# Fitting a helical minibinder to a phage methyltransferase domain

How does a small protein grip a surface where acidic side chains and serines lie beside aromatic rings? Polar groups need partners to replace the water they lose, while nonpolar groups need a close fit. That is the problem at this mostly helical site on a methyltransferase domain containing protein from an uncultured Caudovirales phage. Every structure and outcome here is computed rather than measured.

Target sequence: MKKSLEEISKQYQSDKGVVYHNYLEIYEKYFSKYRNTLENFLEIGLWKGDSIRMWREYFDTGNIVGADILDLSHVVLPNTQIHICDQSDREQLGNLVDNSYDEFDIIIDDGGHWQHQQQITLGFMFPFVKSGGIFVIEDLHTANNSAYTRPGDIATLEILHTWKDTGHLVSNNMSSSEIKYLKDTVADIHIEQGAVSDIAFIIKK

Starting binder, 71 residues: SKKEKQERALDLLEEAIDYKIEDKAYLKELVRVVKETGNKALRKYVIKMFKASDEELFELFEEVLEEVDNE

The predicted pose of the binder on its target:
């Protein structure tokens, strides 16, 4: 029997003491079907690279792409690429795709946690999620923290709830084209509660 | 610069979809600007945005795409 995500994560966390344990059971709920069928996976926000090592061991197949504003190219793993990318810059996001893959089963945003970063990344990157694929936004709790919100920005968590509840998607950080694309191609939005934060799984048709 | 061309391509795309611009000359300019960037991901992004937009606009865009590609 293969190790659970929880078992694997214990091997990579011993020195760091990190909160992402809150998400492990939730992740396995959505990701277990990809474990031996994954083709392409992207995680934005790597910190010291512990999560990308965890994902590389969890998935039996596929290519893993990691991106961070910091240079983490010292992380070397099988079938894994590491890129430098500012997730708030559509040109750099475009270059990330052009230099890696243009369709992903899974994209995880675990980056800077600012409301505009989450919204820019979602708007630009969602077209590169495969049909039936998943876009994940971690740490939605920053919706309640003005330190992560520019003046005039609407909190990402609030945007997702309004969209899910009413069908209206409103963001000052997405173009009208991106908003229309999302409204036309998202099949479902699952907002899950962890111990201290919310995480969203946005499913593509 | 490449960055400036990419920003212009995104601006042209947004206007085309927002106003349903069914003008071949306008759409050809968009396709040429995207081509000049050399960014294959941007080209795919633009195509996906049109495909999700209006059926008539997308059909015209596909025609323009083929015309510019054959220049």
């Amino acid at each position: 029997m293969k190790k659970s995500l929880e078992e694997i994560s214990k091997q990579y966390q011993s020195d760091k003491g990190v909160v992402y344990h809150n998400y492990l059971e939730i992740y396995e709920k959505y990701f277990s079907k990809y474990r031996n069928t994954l083709e392409n996976f992207l995680e934005i926000g790597l910190w010291k690279g512990d999560s990308i090592r965890m994902w590389r061991e969890y998935f039996d197949t596929g290519n893993i792409v990691g991106a961070d504003i910091l240079d983490l190219s010292h992380v070397v793993l099988p079938n894994t690429q590491i890129h430098i990318c500012d997730q708030s810059d559509r040109e750099q996001l475009g270059n990330l795709v052009d230099n890696s893959y243009d369709e992903f089963d899974i994209i995880i945003d675990d980056g800077g946690h600012w409301q505009h970063q989450q919204q820019i990344t979602l708007g630009f990157m969602f077209p590169f999620v495969k049909s039936g694929g998943i876009f994940v936004i971690e740490d939605l709790h920053t919706a309640n923290n003005s330190a992560y919100t520019r003046p005039g920005d609407i909190a990402t968590l609030e945007i997702l709830h309004t969209w899910k509840d009413t069908g209206h998607l409103v963001s000052n950080n997405m173009s009208s084209s991106e908003i229309k694309y999302l409204k036309d191609t998202v099949a479902d939005i699952h907002i899950e509660q962890g111990a201290v934060s919310d995480i969203a799984f946005i499913i593509k048709k | 610069s490449k960055k400036e061309k990419q920003e212009r391509a995104l601006d042209l795309l947004e206007e085309a979809i927002d106003y349903k611009i069914e003008d071949k000359a306008y759409l050809k300019e968009l396709v040429r600007v995207v081509k000049e960037t050399g960014n294959k991901a941007l080209r795919k992004y633009v195509i996906k945005m049109f495909k999700a937009s209006d059926e008539e606009l997308f059909e015209l865009f596909e025609e323009v795409l083929e015309e510019v590609d054959n220049e």

Each trial mutates the parent sequence, meaning the best binder so far, and is compared with it. Mutations carry forward only where stated.

## The far end of helix 3 and its surroundings

What does M49->I do in helix 3? It brings a large predicted loss. The methionine rests against target P127, S177 and Y181, whereas the isoleucine variant cannot be placed reliably. A shorter, branched side chain may fit this surface less well than a flexible one.

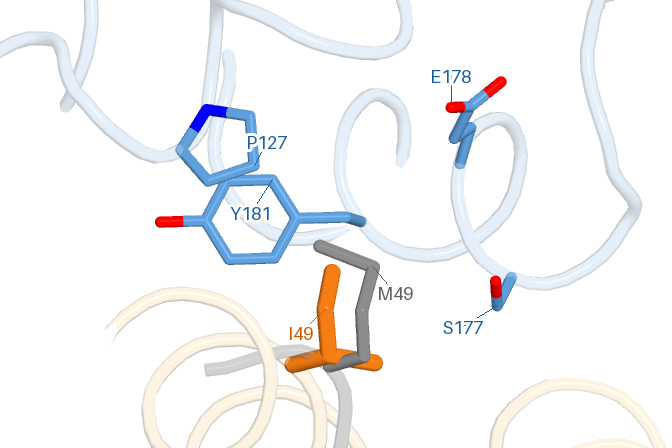
M49->I beside target P127, S177, E178 and Y181, with the old side chain gray, the new one orange and target residues blue. In every panel, a dashed line is a polar contact in that particular model; the text counts only contacts that most of the models share.

How does M49->R compare with the parent sequence? It is computed to be strongly unfavorable, and the binding geometry becomes uncertain. Arginine is long and flexible, but its charged tip probably suits the rings of target P127 and Y181 poorly.

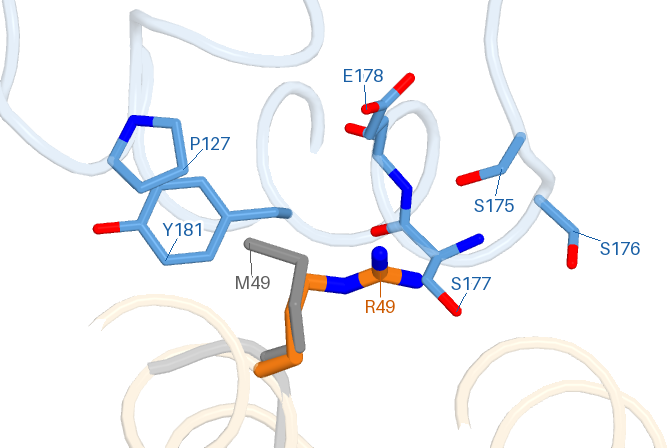
M49->R overlaid on the parent pose, near target P127, S177, E178 and Y181.

What follows from L13->I + G38->S, in helix 1 and a loop? The prediction is essentially unchanged. Either side chain at binder position 13 just grazes target S177, and serine gives up the glycine's faint contact with target D98. Binder E14 gains packing against target S176, and binder A41 trades packing for a backbone hydrogen bond to target D98, with no net benefit.

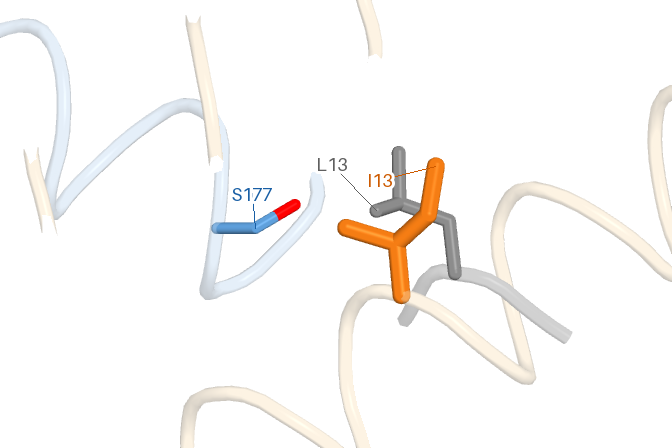
L13->I next to target S177.

What happens with M49->W? A large loss is predicted, with no dependable pose. The rigid indole may be too bulky for the space methionine occupies among target P127, S177 and Y181.

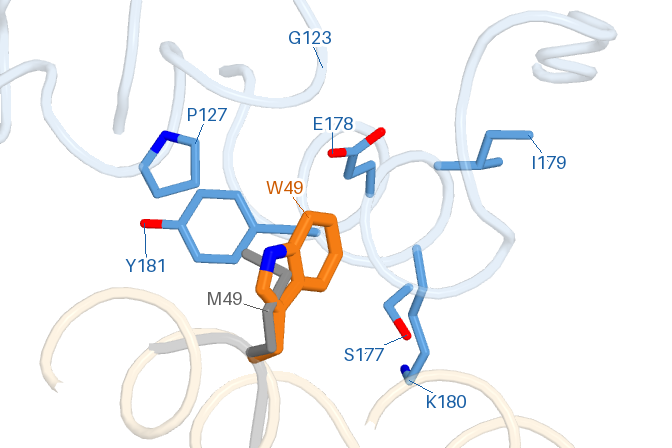
M49->W overlaid on the parent pose, near target P127, S177, K180 and Y181.

## The tip of helix 1 and the acidic rim

How does K2->I, at the start of helix 1, fare? It is computed to be unfavorable. The lysine only brushes target N95, yet the variant has no reliable placement. So faint a contact does not explain the result.

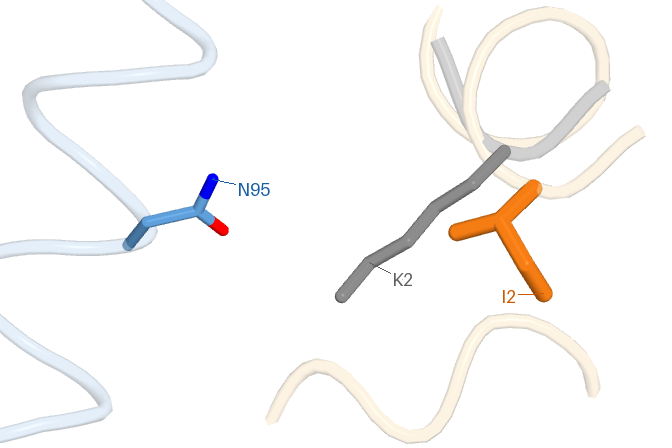
K2->I near target N95.

What is the effect of K3->I + K40->E, in helices 1 and 3? The pair gives a large predicted loss. Binder K3 had a salt bridge to target D89, and the backbone of binder K40 hydrogen-bonded to target D98; the variant's pose is uncertain. Making the binder more negative near these acids is a plausible cause, though the mutations cannot be judged separately.

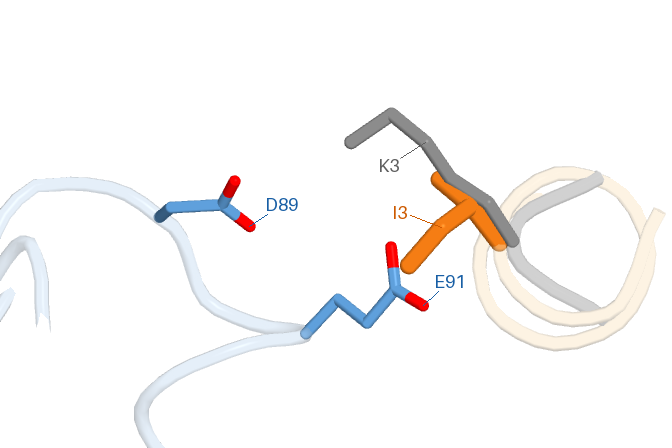
K3->I overlaid on the parent pose, near target D89 and E91.

And K44->N, one turn further along helix 3? This is computed to be strongly unfavorable. The lysine lies against target D102 and forms a salt bridge with it, while the variant has no trustworthy pose. Asparagine probably lacks the reach, as well as the charge, to take its place.

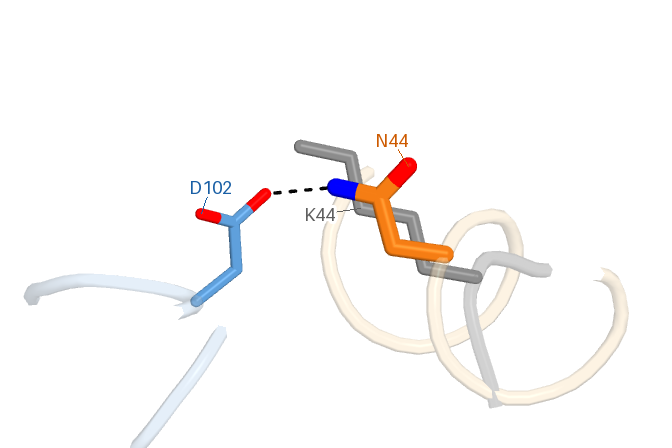
K44->N beside target D102.

## The face of helix 3

What comes of K3->F + A41->F? The computed result is about even. Binder position 3 loses its salt bridge to target D89 and merely skims target E91. At binder position 41, phenylalanine keeps alanine's packing against target V97 and D98, extends it to G94 and F124, and adds a backbone hydrogen bond to D98. The changes may offset each other, or both may matter little.

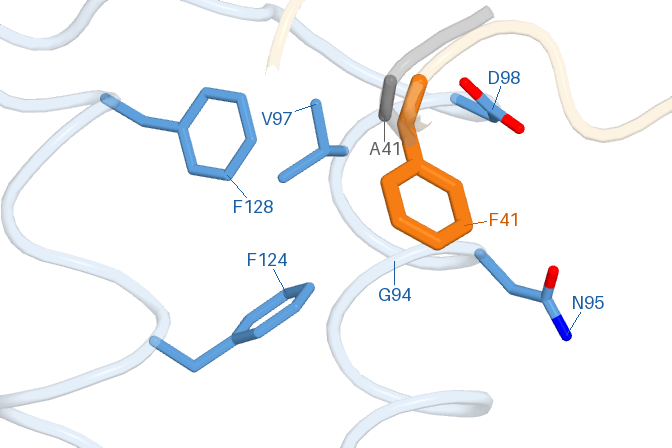
A41->F among target G94, V97, D98 and F124.

How does the binder respond to L13->D + K40->F? The outcome is a predicted loss. In the parent sequence, L13 lightly touches target S177 and K40 bonds to target D98 through its backbone, but the new contacts cannot be assigned. Aspartate might disturb the binder's own packing, or the lysine's charge might be missed.

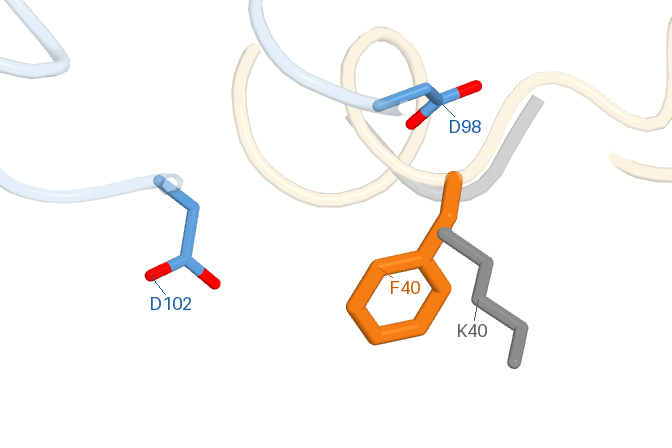
K40->F near target D98 and D102.

What about A41->Q + M49->W? Together they are computed to be strongly unfavorable. No reliable arrangement replaces the alanine's contacts with target V97 and D98 or the methionine's with target P127, S177 and Y181. Since M49->W alone gives a large predicted loss, this says little about glutamine.

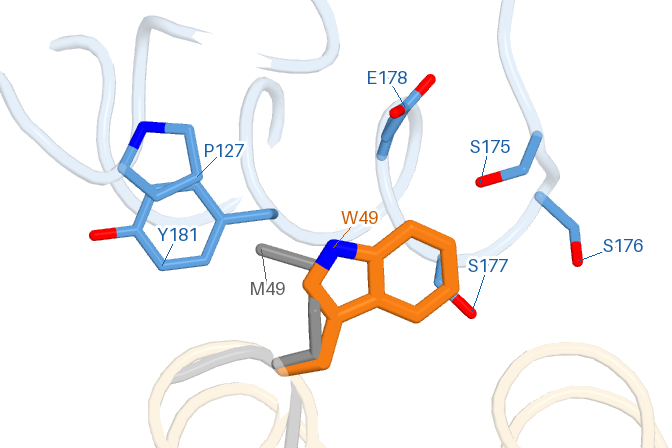
M49->W from the paired mutations, overlaid on the parent pose near target P127, S177 and Y181.

What does A41->G do? It yields a large predicted gain and becomes part of the parent sequence. Glycine only grazes target G94, V97, D98 and F128. Elsewhere, binder E14 gains packing against target S175 and S176 and a hydrogen bond to the S176 backbone, while binder K48 loses its hydrogen bond to the backbone of target P127. Removing the methyl group may let the binder settle differently. Simple crowding is an incomplete explanation, because phenylalanine is tolerated here alongside K3->F.

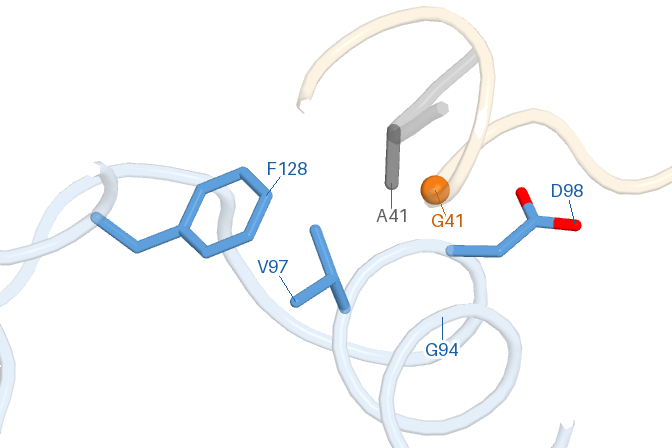
A41->G facing target G94, V97, D98 and F128.

With G41 in place, how does L42->K fare next door? The predicted loss is large. Leucine scarcely reaches target G94, whereas lysine forms a salt bridge with target E91. Binder N39 also gains a hydrogen bond to that glutamate, but binder L10 loses its packing against target R90. Leucine may support the binder's helical packing in a way that new polar contacts cannot repay.

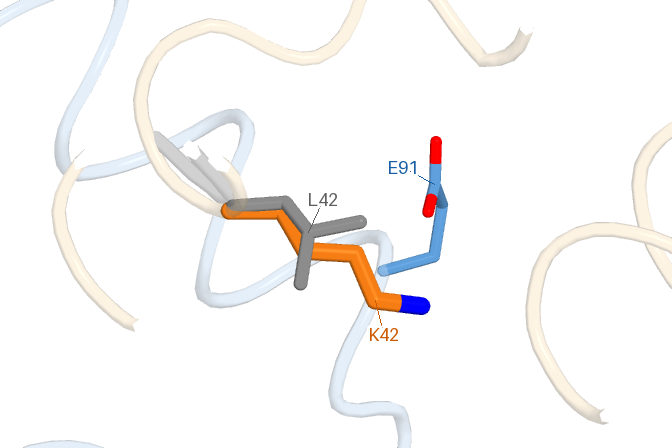
L42->K beside target E91.

What changes with Y45->F, in the middle of helix 3? Neither a gain nor a loss is predicted, so tyrosine stays. Phenylalanine keeps the packing against target F124, P127, F128 and E178 but drops the hydrogen bond to E178. The hydroxyl thus appears to add little, perhaps because water serves the glutamate about as well.

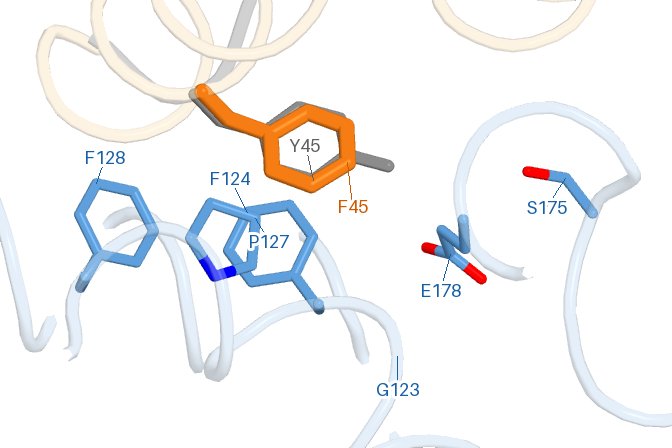
Y45->F against target F124, P127, F128 and E178.

## Where helix 1 and the loop meet the target

What results from K3->R + Q6->F in helix 1? The pair is computed to be favorable, and both join G41 in the parent sequence. Binder K3, which by now only brushes target E91, gives way to an arginine that lies along E91 and forms salt bridges with it and target D89.

At binder position 6, glutamine's hydrogen bond to the backbone of target R90 is lost, but packing spreads from target E91 to include R90 and F124. Binder L10 no longer rests on R90. Better charge pairing and broader burial could both contribute; this trial isolates neither.

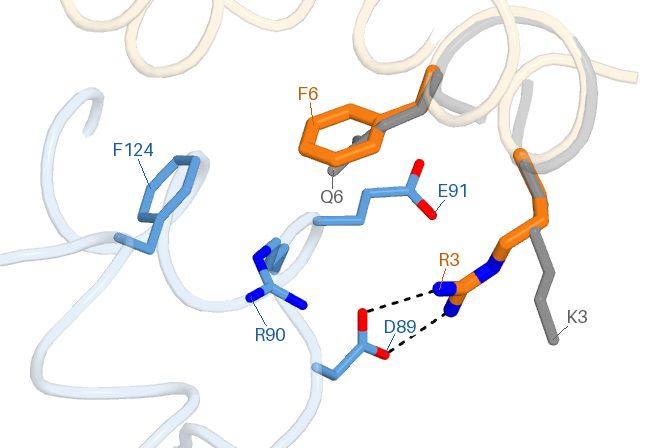
K3->R + Q6->F with target D89, R90, E91 and F124.

How does N39->A, in the loop before helix 3, turn out? A large loss is predicted. Asparagine sits against target G94 and hydrogen-bonds to target N95 and the E91 backbone, while alanine just skims target D98. Binder K40 and G41 gain backbone hydrogen bonds to D98 and binder L10 returns to target R90, but binder E14 and K40 lose packing. The amide likely anchors the loop and helps orient the binder.

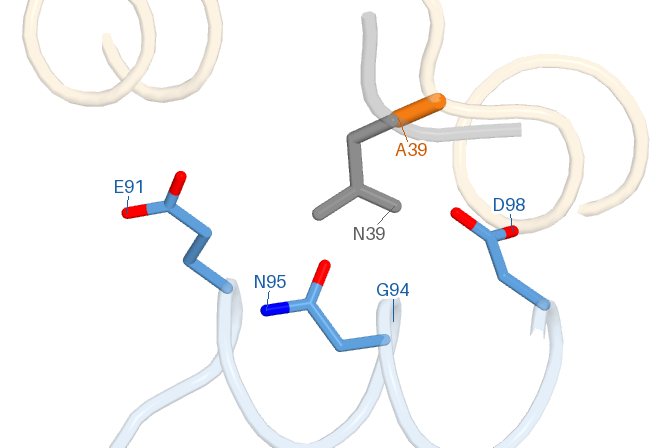
N39->A near target E91, G94, N95 and D98.

What do R3->K + L42->Y do together? They are computed to be strongly unfavorable. Lysine gives up arginine's salt bridges to target D89 and E91, while tyrosine reaches target F124, unlike the leucine that only grazed target G94. Either mutation could be responsible, although both replacements tried for binder L42 accompany large predicted losses despite adding a contact.

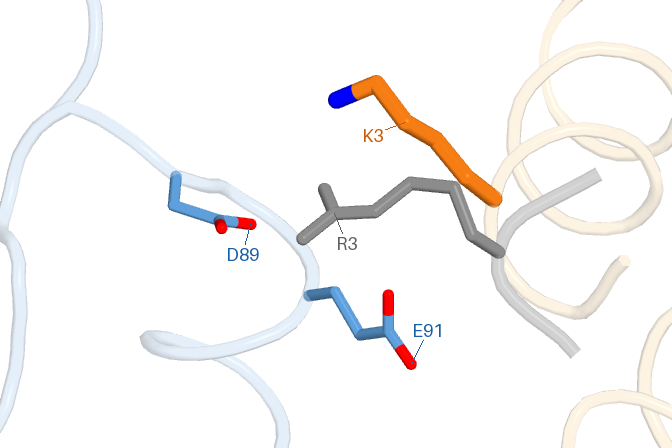
R3->K beside target D89 and E91.

## The aromatic patch and the neighboring serines

What is the effect of Y45->R in helix 3? The prediction stays about level, and tyrosine is retained. Arginine still covers target F124, P127 and F128, forms a salt bridge with E178 in place of the hydrogen bond, and bonds to the backbones of target G123 and F124. Binder M49 loses contact with E178. All the residues tried at position 45 cover the same rings, which may explain their similar results.

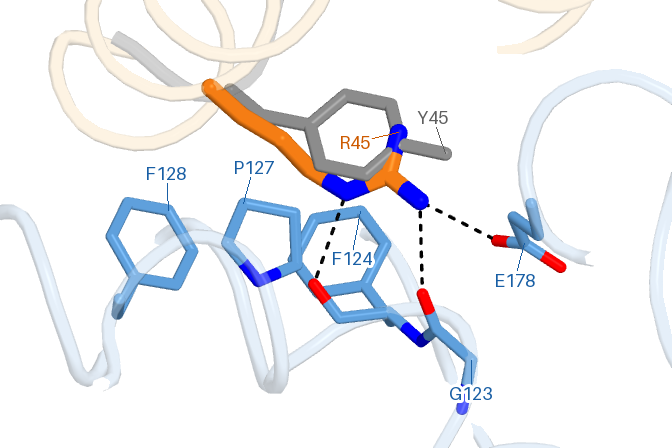
Y45->R among target G123, F124, P127, F128 and E178.

What does E14->D do in helix 1? It is computed to be roughly neutral, so glutamate stays. Glutamate lies against target S175 and S176 and hydrogen-bonds to the side chain and backbone of S176. The shorter aspartate bonds to target S177 instead, and binder Y45 loses its packing against target E178. The run of serines seems to offer alternative partners to acids of either length.

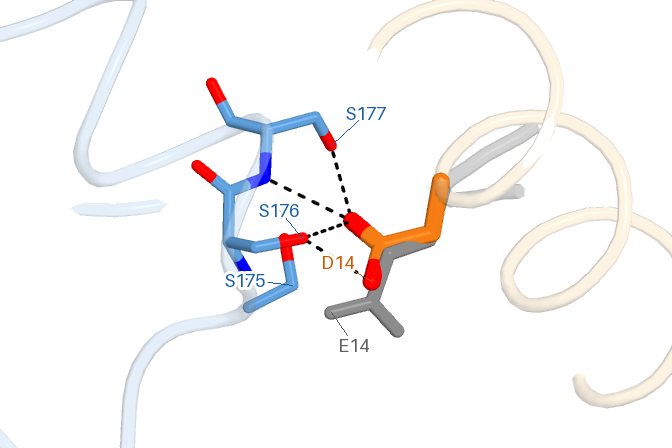
E14->D beside target S175, S176 and S177.

## The whole interface

The best design carries K3->R + Q6->F + A41->G. It shows a large predicted gain over the start, and its interface is modelled with confidence.

Final sequence: SKREKFERALDLLEEAIDYKIEDKAYLKELVRVVKETGNKGLRKYVIKMFKASDEELFELFEEVLEEVDNE

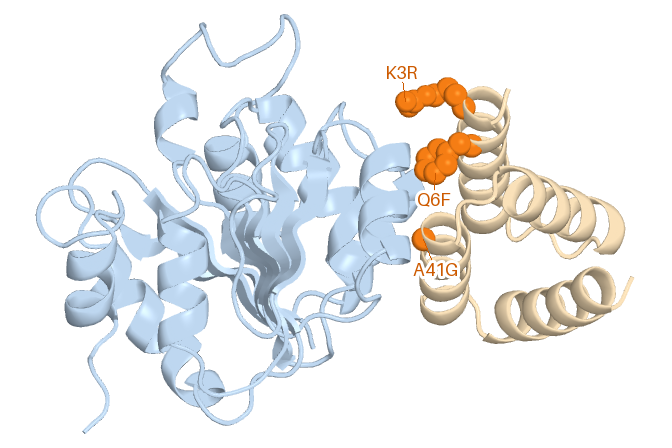
The final complex, with the target pale blue, the binder pale orange and side chains that differ from the start as orange spheres.

Along binder helix 3, the predictions favor glycine at 41, lysine at 44 to pair with target D102, and methionine at 49 against target S177, E178 and Y181. Position 45 needs to cover target F124, P127 and F128, which tyrosine, phenylalanine and arginine all do. Binder K48 adds a salt bridge to target E103, though no trial varies it.

In the binder's loop, they favor asparagine at 39 for its hydrogen bonds to target E91 and N95. In helix 1, they favor arginine at 3 together with phenylalanine at 6, meeting target D89, R90, E91 and F124, and they accept either acid at 14 beside the target's serines.

The predictions argue against isoleucine, arginine or tryptophan at binder position 49, isoleucine at 2, and losing the N39 amide or the K44 charge. They also favor keeping leucine at 42, where an added salt bridge comes with much weaker predicted binding.